Biochemist: The target is a bacterial DsrE family protein: MGLAMGMVPGFAKTKRKKHWVVFEVNVAGPEAWQGILNNVENLQKAFGCENAEIEVGAHGKGLGLIEKSNEAMQERLKQISDAGVIFAACENTMRRMNVKKADLMPFAITVDSGVDEVVRKQEAGWSYIKAGS

The starting nanobody is: QVKLEESGGGSVQAGGSLRLSCAASGHTYDYYSMGWFRQVPGKEREGVARILWNGASIWYADSVRDRFTISQDNAKNTVYLQMNSLKLEDTAIYYCTLRYLGGYLGRDDLDVWGQGTQVTVSS

The predicted pose of the binder on its target:
Amino acid sequence: MGLAMGMVPGFAKTKRKKHWVVFEVNVAGPEAWQGILNNVENLQKAFGCENAEIEVGAHGKGLGLIEKSNEAMQERLKQISDAGVIFAACENTMRRMNVKKADLMPFAITVDSGVDEVVRKQEAGWSYIKAGS
Amino acid sequence: QVKLEESGGGSVQAGGSLRLSCAASGHTYDYYSMGWFRQVPGKEREGVARILWNGASIWYADSVRDRFTISQDNAKNTVYLQMNSLKLEDTAIYYCTLRYLGGYLGRDDLDVWGQGTQVTVSS
């Protein structure tokens, strides 16, 4: 009984470990937004892009991150979207701020409530990150 | 229930071209991506190309960048993969995929896969 190394418990498994992450963005400002995007890219690097599903939900003051008027972030956001990250805008915030879907980055989706989206994602097993705090 | 209908596979000599088509029917949610994975038998599937529902974001694997072009016809819910300058290593089964974005629960329910179409490149 001297060989414990004979155990290979994972040999029969072919499942990859996959990570599901939702970021909540409710802050304004280019420094905060750059830090949030740095964290998104750091997660992609740490896990590998094929092993991470990432959604960035913007509401409140965070909506400005994904508006077309945010010209400084357009190219970076497009590159992150091209890597598979989902950007979602809160429709309640859009209504309050008179922001239309055409005013958002074209790769953004809209969801009825940023808070409800975060809750639904957590109930579905996504890890939650409060971004920019 | 989403269904994907693939067409356009076949055999071609190296340097040649093929065009794959994939039509989606039965889906009702507006935010999705479509694209292709490919699989050589005995190996894991690998992503080839992906396009958002409105064309705003497009991704290509490095191995096919500049040779393959993904495009869409939104009136027909159809995506196309134009494959030019085909190489022996492009031989695989190509699977159309559709992925719903946002608002969806359940990780296994996010992706829909077609039946696959064989692409064979010969010297």
């Amino acid at each position: 009984m001297g060989l414990a190394m004979g155990m290979v418990p994972g040999f029969a498994k072919t499942k990859r470990k996959k990570h599901w992450v939702v970021f909540e963005v409710n802050v304004a400002g280019p420094e905060a937004w750059q830090g949030i995007l740095n964290n998104v890219e750091n997660l992609q690097k740490a896990f590998g892009c094929e092993n991470a599903e990432i959604e960035v939900g913007a509401h409140g003051k965070g909506l400005g991150l994904i508006e077309k008027s945010n010209e400084a972030m357009q190219e970076r956001l497009k590159q992150i979207s091209d890597a598979g990250v989902i950007f979602a805008a809160c429709e309640n915030t859009m209504r309050r701020m008179n922001v239309k879907k055409a005013d958002l980055m074209p790769f953004a989706i809209t969801v009825d409530s940023g808070v409800d989206e975060v809750v639904r994602k957590q109930e579905a097993g996504w890890s939650y990150i409060k971004a920019g705090s | 229930q989403v269904k994907l209908e693939e067409s356009g596979g076949g055999s071609v000599q190296a340097g040649g071209s093929l065009r794959l088509s994939c039509a989606a029917s039965g889906h009702t949610y507006d935010y999705y991506s479509m694209g292709w994975f490919r699989q050589v038998p005995g190996k894991e599937r690998e992503g080839v190309a992906r396009i958002l529902w409105n064309g705003a974001s497009i991704w290509y694997a490095d191995s096919v960048r500049d040779r393959f072009t993904i495009s869409q016809d939104n009136a027909k819910n159809t995506v196309y993969l134009q494959m030019n300058s085909l190489k022996l290593e492009d031989t695989a089964i190509y699977y159309c995929t559709l992925r719903y974005l946002g608002g969806y629960l359940g990780r296994d329910d996010l992706d829909v896969w077609g039946q696959g179409t064989q692409v064979t490149v010969s010297s």

Every structure and outcome here is a computed prediction, not a laboratory measurement.

What does Arg107Phe/Leu110Val in the binder's CDR3 do?

Structural biologist: It scores far below the start. Both original side chains rest against target Trp20. The variant has no reliable placement, so disruption of that packing is only an inference.

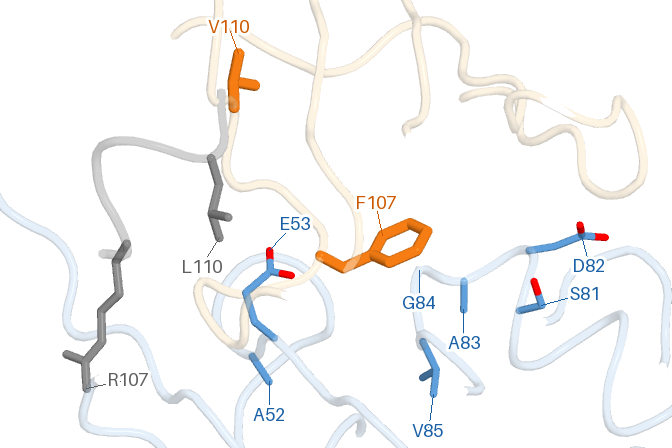
Arg107Phe/Leu110Val overlaid on the earlier pose near target Glu53 and Asp82, with old side chains gray, new ones orange and target residues blue. These views use one predicted model apiece and draw its polar contacts as dashes; a bond that most other predictions lack is treated as absent in the text.

Biochemist: And Leu52Phe/Ile58Tyr in CDR2?

Structural biologist: That also scores far below the start. Originally, Leu52 meets target Phe107, and Ile58's backbone hydrogen-bonds to target Asp82. The larger rings may not fit, but their placement is too uncertain to tell.

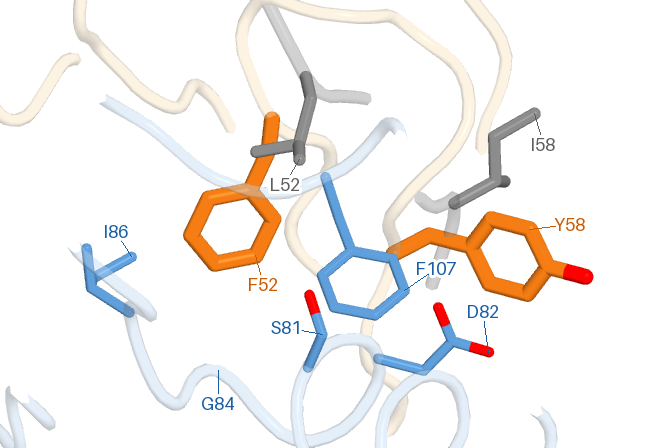
Leu52Phe/Ile58Tyr near target Asp82 and Phe107.

Biochemist: What about Trp53Val/Leu101Met, spanning CDR2 and CDR3?

Structural biologist: It falls far below the start. Trp53 and Leu101 cover target Ile109 and Ile86, respectively. Smaller valine and flexible methionine might cover these hydrophobic residues less well, though no dependable pose emerges.

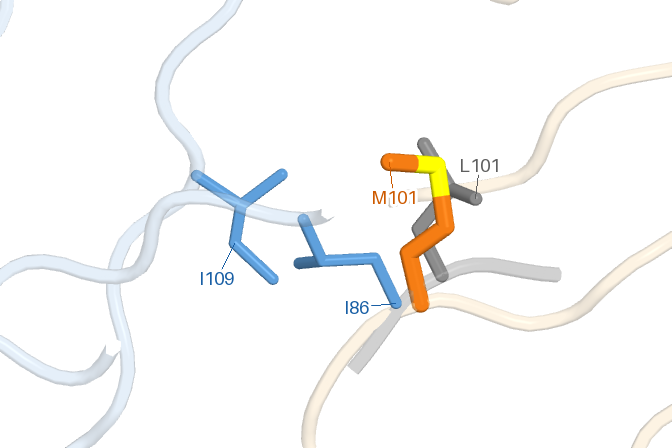
Leu101Met near target Ile86 and Ile109.

Biochemist: How does Asp30Lys/Tyr100Val, in CDR1 and CDR3, fare?

Structural biologist: It scores above the start and becomes the incumbent, the design carried forward. Asp30 has no stable contact, whereas Lys30 grazes target Glu91 and Thr110. Neither residue at position 100 engages steadily. Binder Ser57 gains a hydrogen bond to target Ser81's backbone. A positive charge near Glu91 plausibly helps, but neither mutation is tested alone.

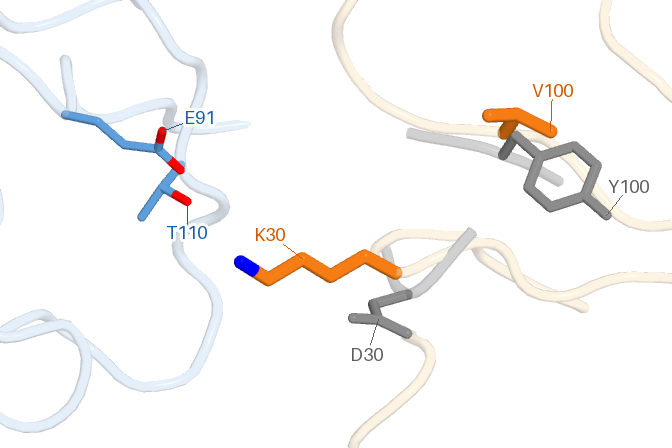
Asp30Lys/Tyr100Val with target Glu91 and Thr110.

Biochemist: What happens with Tyr31Asp/Arg107Val, in CDR1 and CDR3?

Structural biologist: This variant scores below the incumbent. Tyr31 lies against target Lys101, Ile109 and Thr110, hydrogen-bonding to the last. Aspartate keeps Ile109 and forms a salt bridge with Lys101, but loses Thr110. Val107 settles onto target Trp20, which arginine now only brushes, and binder Lys30 pairs with target Glu91. These gains may not repay the loss of the ring.

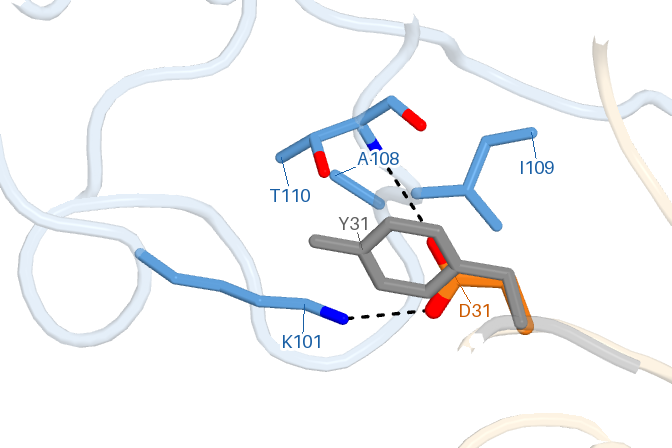
Tyr31Asp near target Lys101, Ile109 and Thr110.

Biochemist: And Tyr31Asp/Asp111Tyr, in the same loops?

Structural biologist: It too comes in below the incumbent. Asp31 keeps only target Ile109, while position 111, previously unengaged, skims target Glu53. The pose moves, and binder Trp53 leaves Ile109. Two setbacks sharing Tyr31Asp suggest that the tyrosine matters.

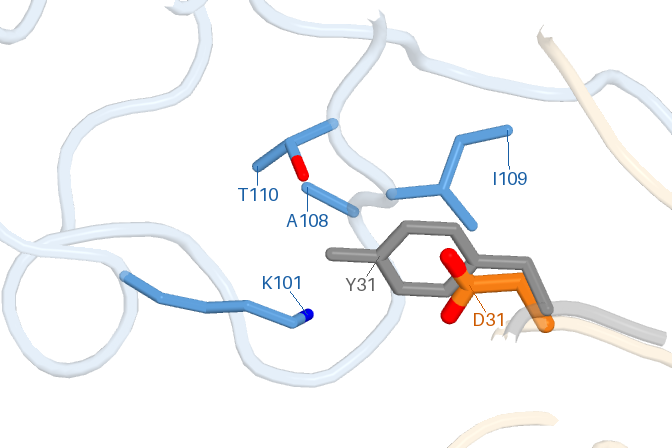
Tyr31Asp beside target Ile109 and Thr110.

Biochemist: What does Gly106Pro/Arg107Val do in CDR3?

Structural biologist: It scores far above the incumbent and replaces it. Glycine and arginine make only glancing contacts. Val107 nestles against target Trp20, Gly125 and Trp126, with a backbone-to-backbone hydrogen bond to target Ala124, which the proline grazes. Binder Gly103 loses its hydrogen bonds, but neighboring Tyr104 gains packing against target Glu117 and Lys121 and a bond to target Asp112's backbone. Proline may stiffen the loop so that compact, nonpolar valine seats well, though the credit belongs to the pair.

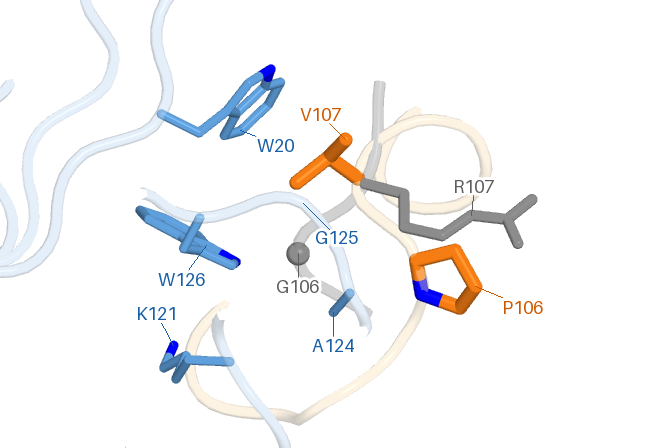
Gly106Pro/Arg107Val near target Trp20, Ala124 and Trp126.

Biochemist: How about Trp53Phe/Pro106Met, in CDR2 and CDR3?

Structural biologist: That lands far below the new incumbent. The smaller ring scarcely reaches target Ile109. Methionine makes fuller contact with target Ala124, yet binder Val107 loses its backbone bond there, perhaps because the loop loosens.

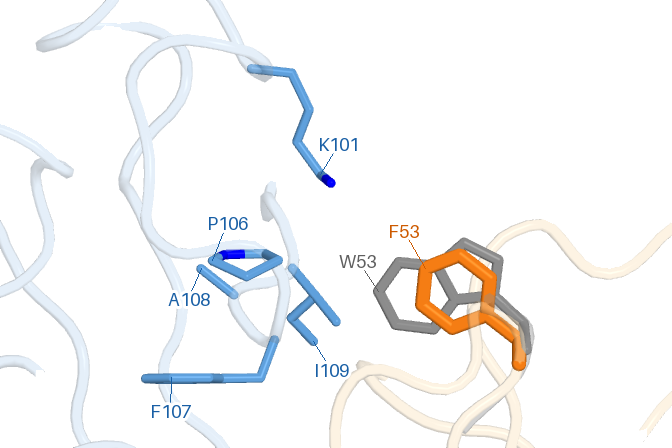
Trp53Phe near target Ile109.

Biochemist: And Asn54Glu/Ser57Asp in CDR2?

Structural biologist: The pair scores far below the incumbent. Glu54 loses asparagine's hydrogen bond to target Pro106's backbone. Ser57 bonds to target Ser81 and Asp82; aspartate instead pairs with target Lys78 but sits near Asp82, probably repelling it. The binder shifts, and its Ala56 and Ile58 lose their contacts.

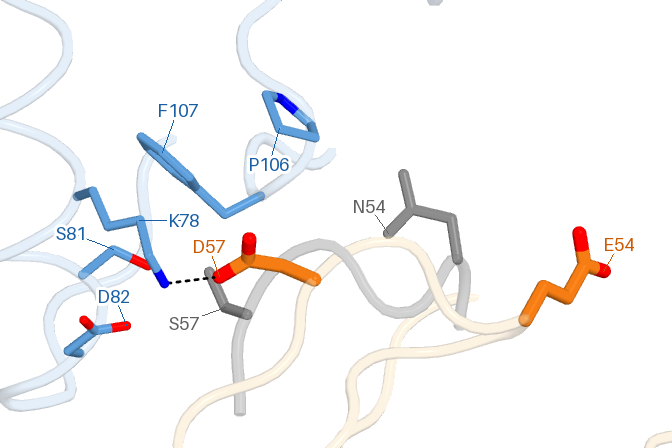
Asn54Glu/Ser57Asp near target Lys78, Asp82 and Pro106.

Biochemist: Where does Tyr104Glu/Pro106Met in CDR3 score?

Structural biologist: Far below the incumbent. Tyr104 spans target Asp112, Glu117, Arg120 and Lys121, whereas glutamate retains only Arg120, suggesting that a broad ring suits this charged patch better. Methionine, like proline, grazes target Ala124, but binder Val107 again loses its backbone bond.

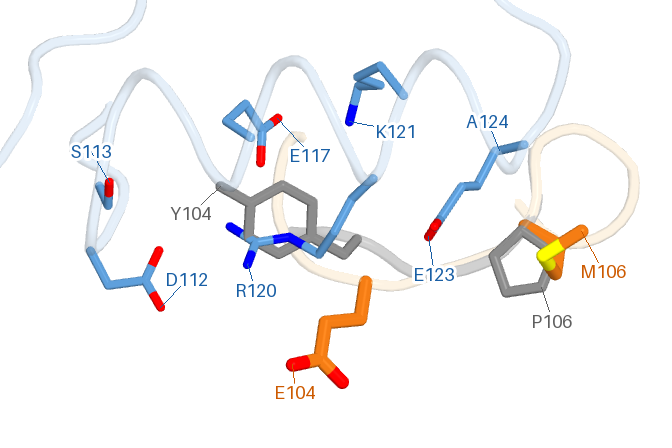
Tyr104Glu/Pro106Met near target Glu117, Arg120 and Ala124.

Biochemist: What about Tyr104Ile/Leu110Phe in that loop?

Structural biologist: It scores below the incumbent. Isoleucine keeps target Arg120 and Lys121, and its backbone bonds to target Trp126, but it lacks a hydroxyl for target Asp112. Phe110 loses leucine's contact with target Trp20. Binder Arg99 and Val107 also leave that ring as binder Pro106 moves onto it, apparently a poor exchange.

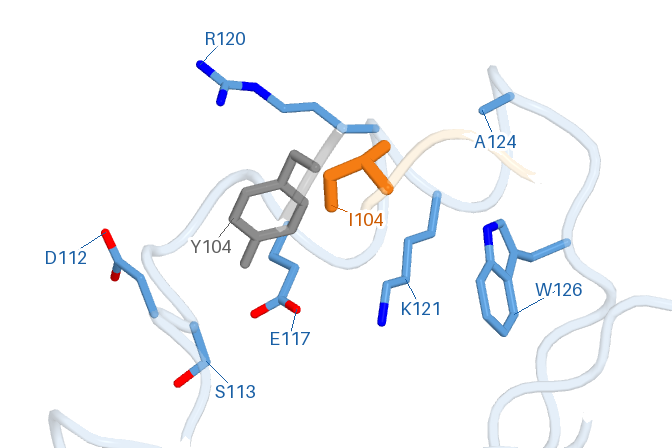
Tyr104Ile near target Asp112, Arg120 and Lys121.

Biochemist: And Trp53Tyr/Val107Arg, across CDR2 and CDR3?

Structural biologist: This one drops far below the incumbent. Tyr53 gives up target Ile109, and the restored arginine merely brushes target Trp20 in an altered pose. Both mutations sacrifice hydrophobic packing, so either could be responsible.

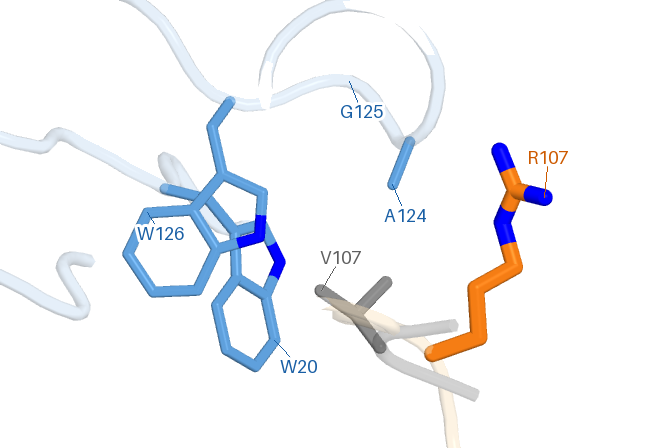
Val107Arg near target Trp20 and Trp126.

Biochemist: How does Ser57Lys/Leu105Gln, in those same loops, compare?

Structural biologist: It scores far below the incumbent. Lysine forms a salt bridge with target Asp82, but the binder moves, breaking its Ile58 bond to Asp82 and its Trp59 contact with target Ala83. Position 105 skims target Ala124 either way. Lysine may be too long for serine's place despite its complementary charge.

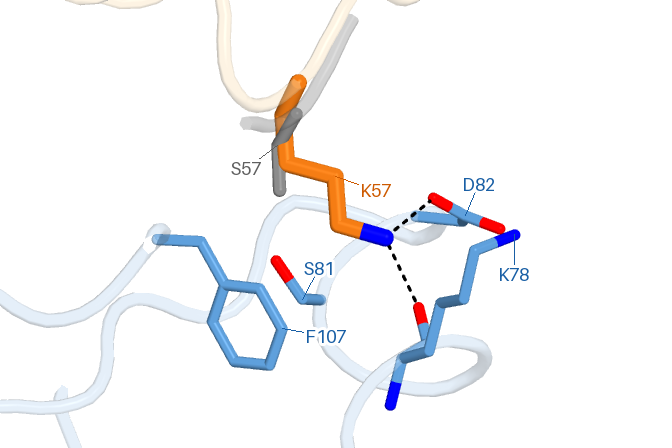
Ser57Lys near target Lys78, Ser81 and Asp82.

Biochemist: What of Leu52Asn/Leu105Tyr, also in CDR2 and CDR3?

Structural biologist: The variant sits below the incumbent. Polar asparagine keeps little of leucine's contact with target Phe107. Tyr105 packs against target Ala124, but the pose changes and binder Ser57, Trp59 and Arg99 lose some packing, which may outweigh that gain.

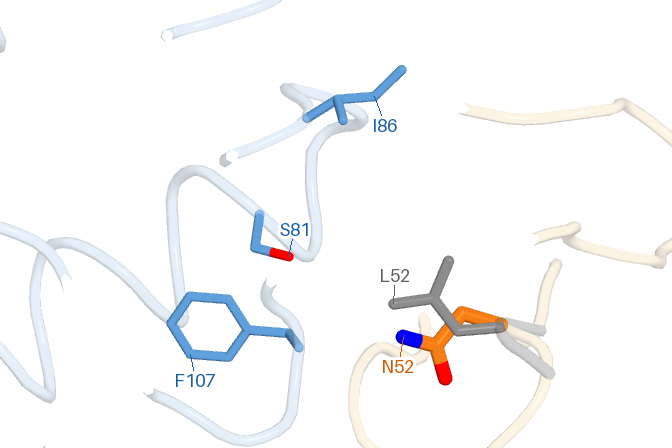
Leu52Asn near target Phe107.

Biochemist: And Trp59His/Val107Trp, in CDR2 and CDR3?

Structural biologist: It scores far below the incumbent. Trp59 lies against target Asp82 and Ala83; histidine keeps Asp82, adding a bond to its backbone, but loses Ala83. Trp107 holds none of valine's contacts, possibly because it is too bulky, and the pose shifts.

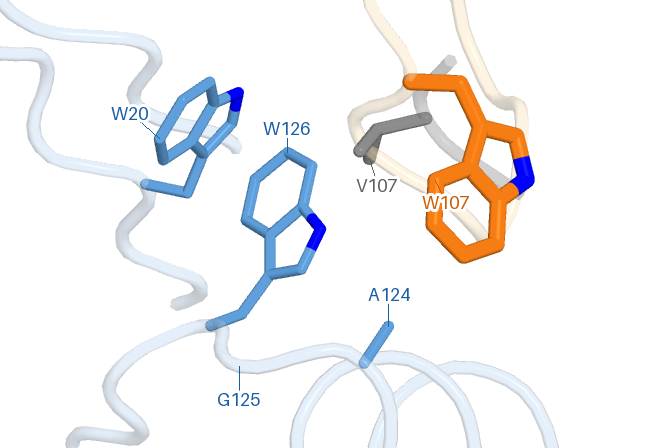
Val107Trp near target Trp20, Ala124 and Trp126.

Biochemist: Which design is best overall?

Structural biologist: The one carrying Asp30Lys/Tyr100Val/Gly106Pro/Arg107Val scores far above the start, with a confidently predicted interface. Its sequence is: QVKLEESGGGSVQAGGSLRLSCAASGHTYKYYSMGWFRQVPGKEREGVARILWNGASIWYADSVRDRFTISQDNAKNTVYLQMNSLKLEDTAIYYCTLRVLGGYLPVDDLDVWGQGTQVTVSS

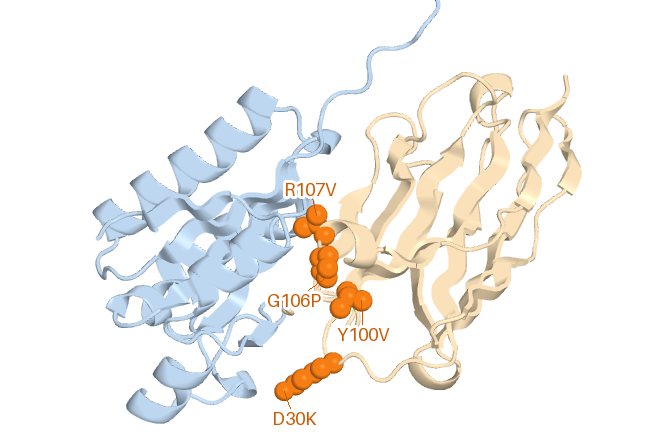
The final complex, with the target pale blue, the binder pale orange and side chains differing from the start as orange spheres.

Biochemist: What does this target want from a binder?

Structural biologist: The mutations come in pairs, so individual preferences are inferred. In CDR3, the predictions favor rigid Pro106 with compact Val107 against target Trp20 and Ala124 through Trp126. Binder Leu110 also covers Trp20, while Tyr104 supplies a ring for the target helix and a hydroxyl for target Asp112. Binder Arg99 pairs with target Glu53, and Leu101 covers target Ile86.

In CDR1 and CDR2, they favor large aromatics, Tyr31 and Trp53, around target Ile109, aliphatic Leu52 on target Phe107, and Trp59 over target Asp82 and Ala83. Small, neutral Asn54 and Ser57 provide the binder's hydrogen bonds nearby, and Lys30 may help near target Glu91.

They disfavor charge at binder position 57, acids at 31, 54 and 104, smaller residues at 53, methionine at 106 and bulk at 107. A new salt bridge appears to be poor compensation when existing packing and backbone hydrogen bonds are lost.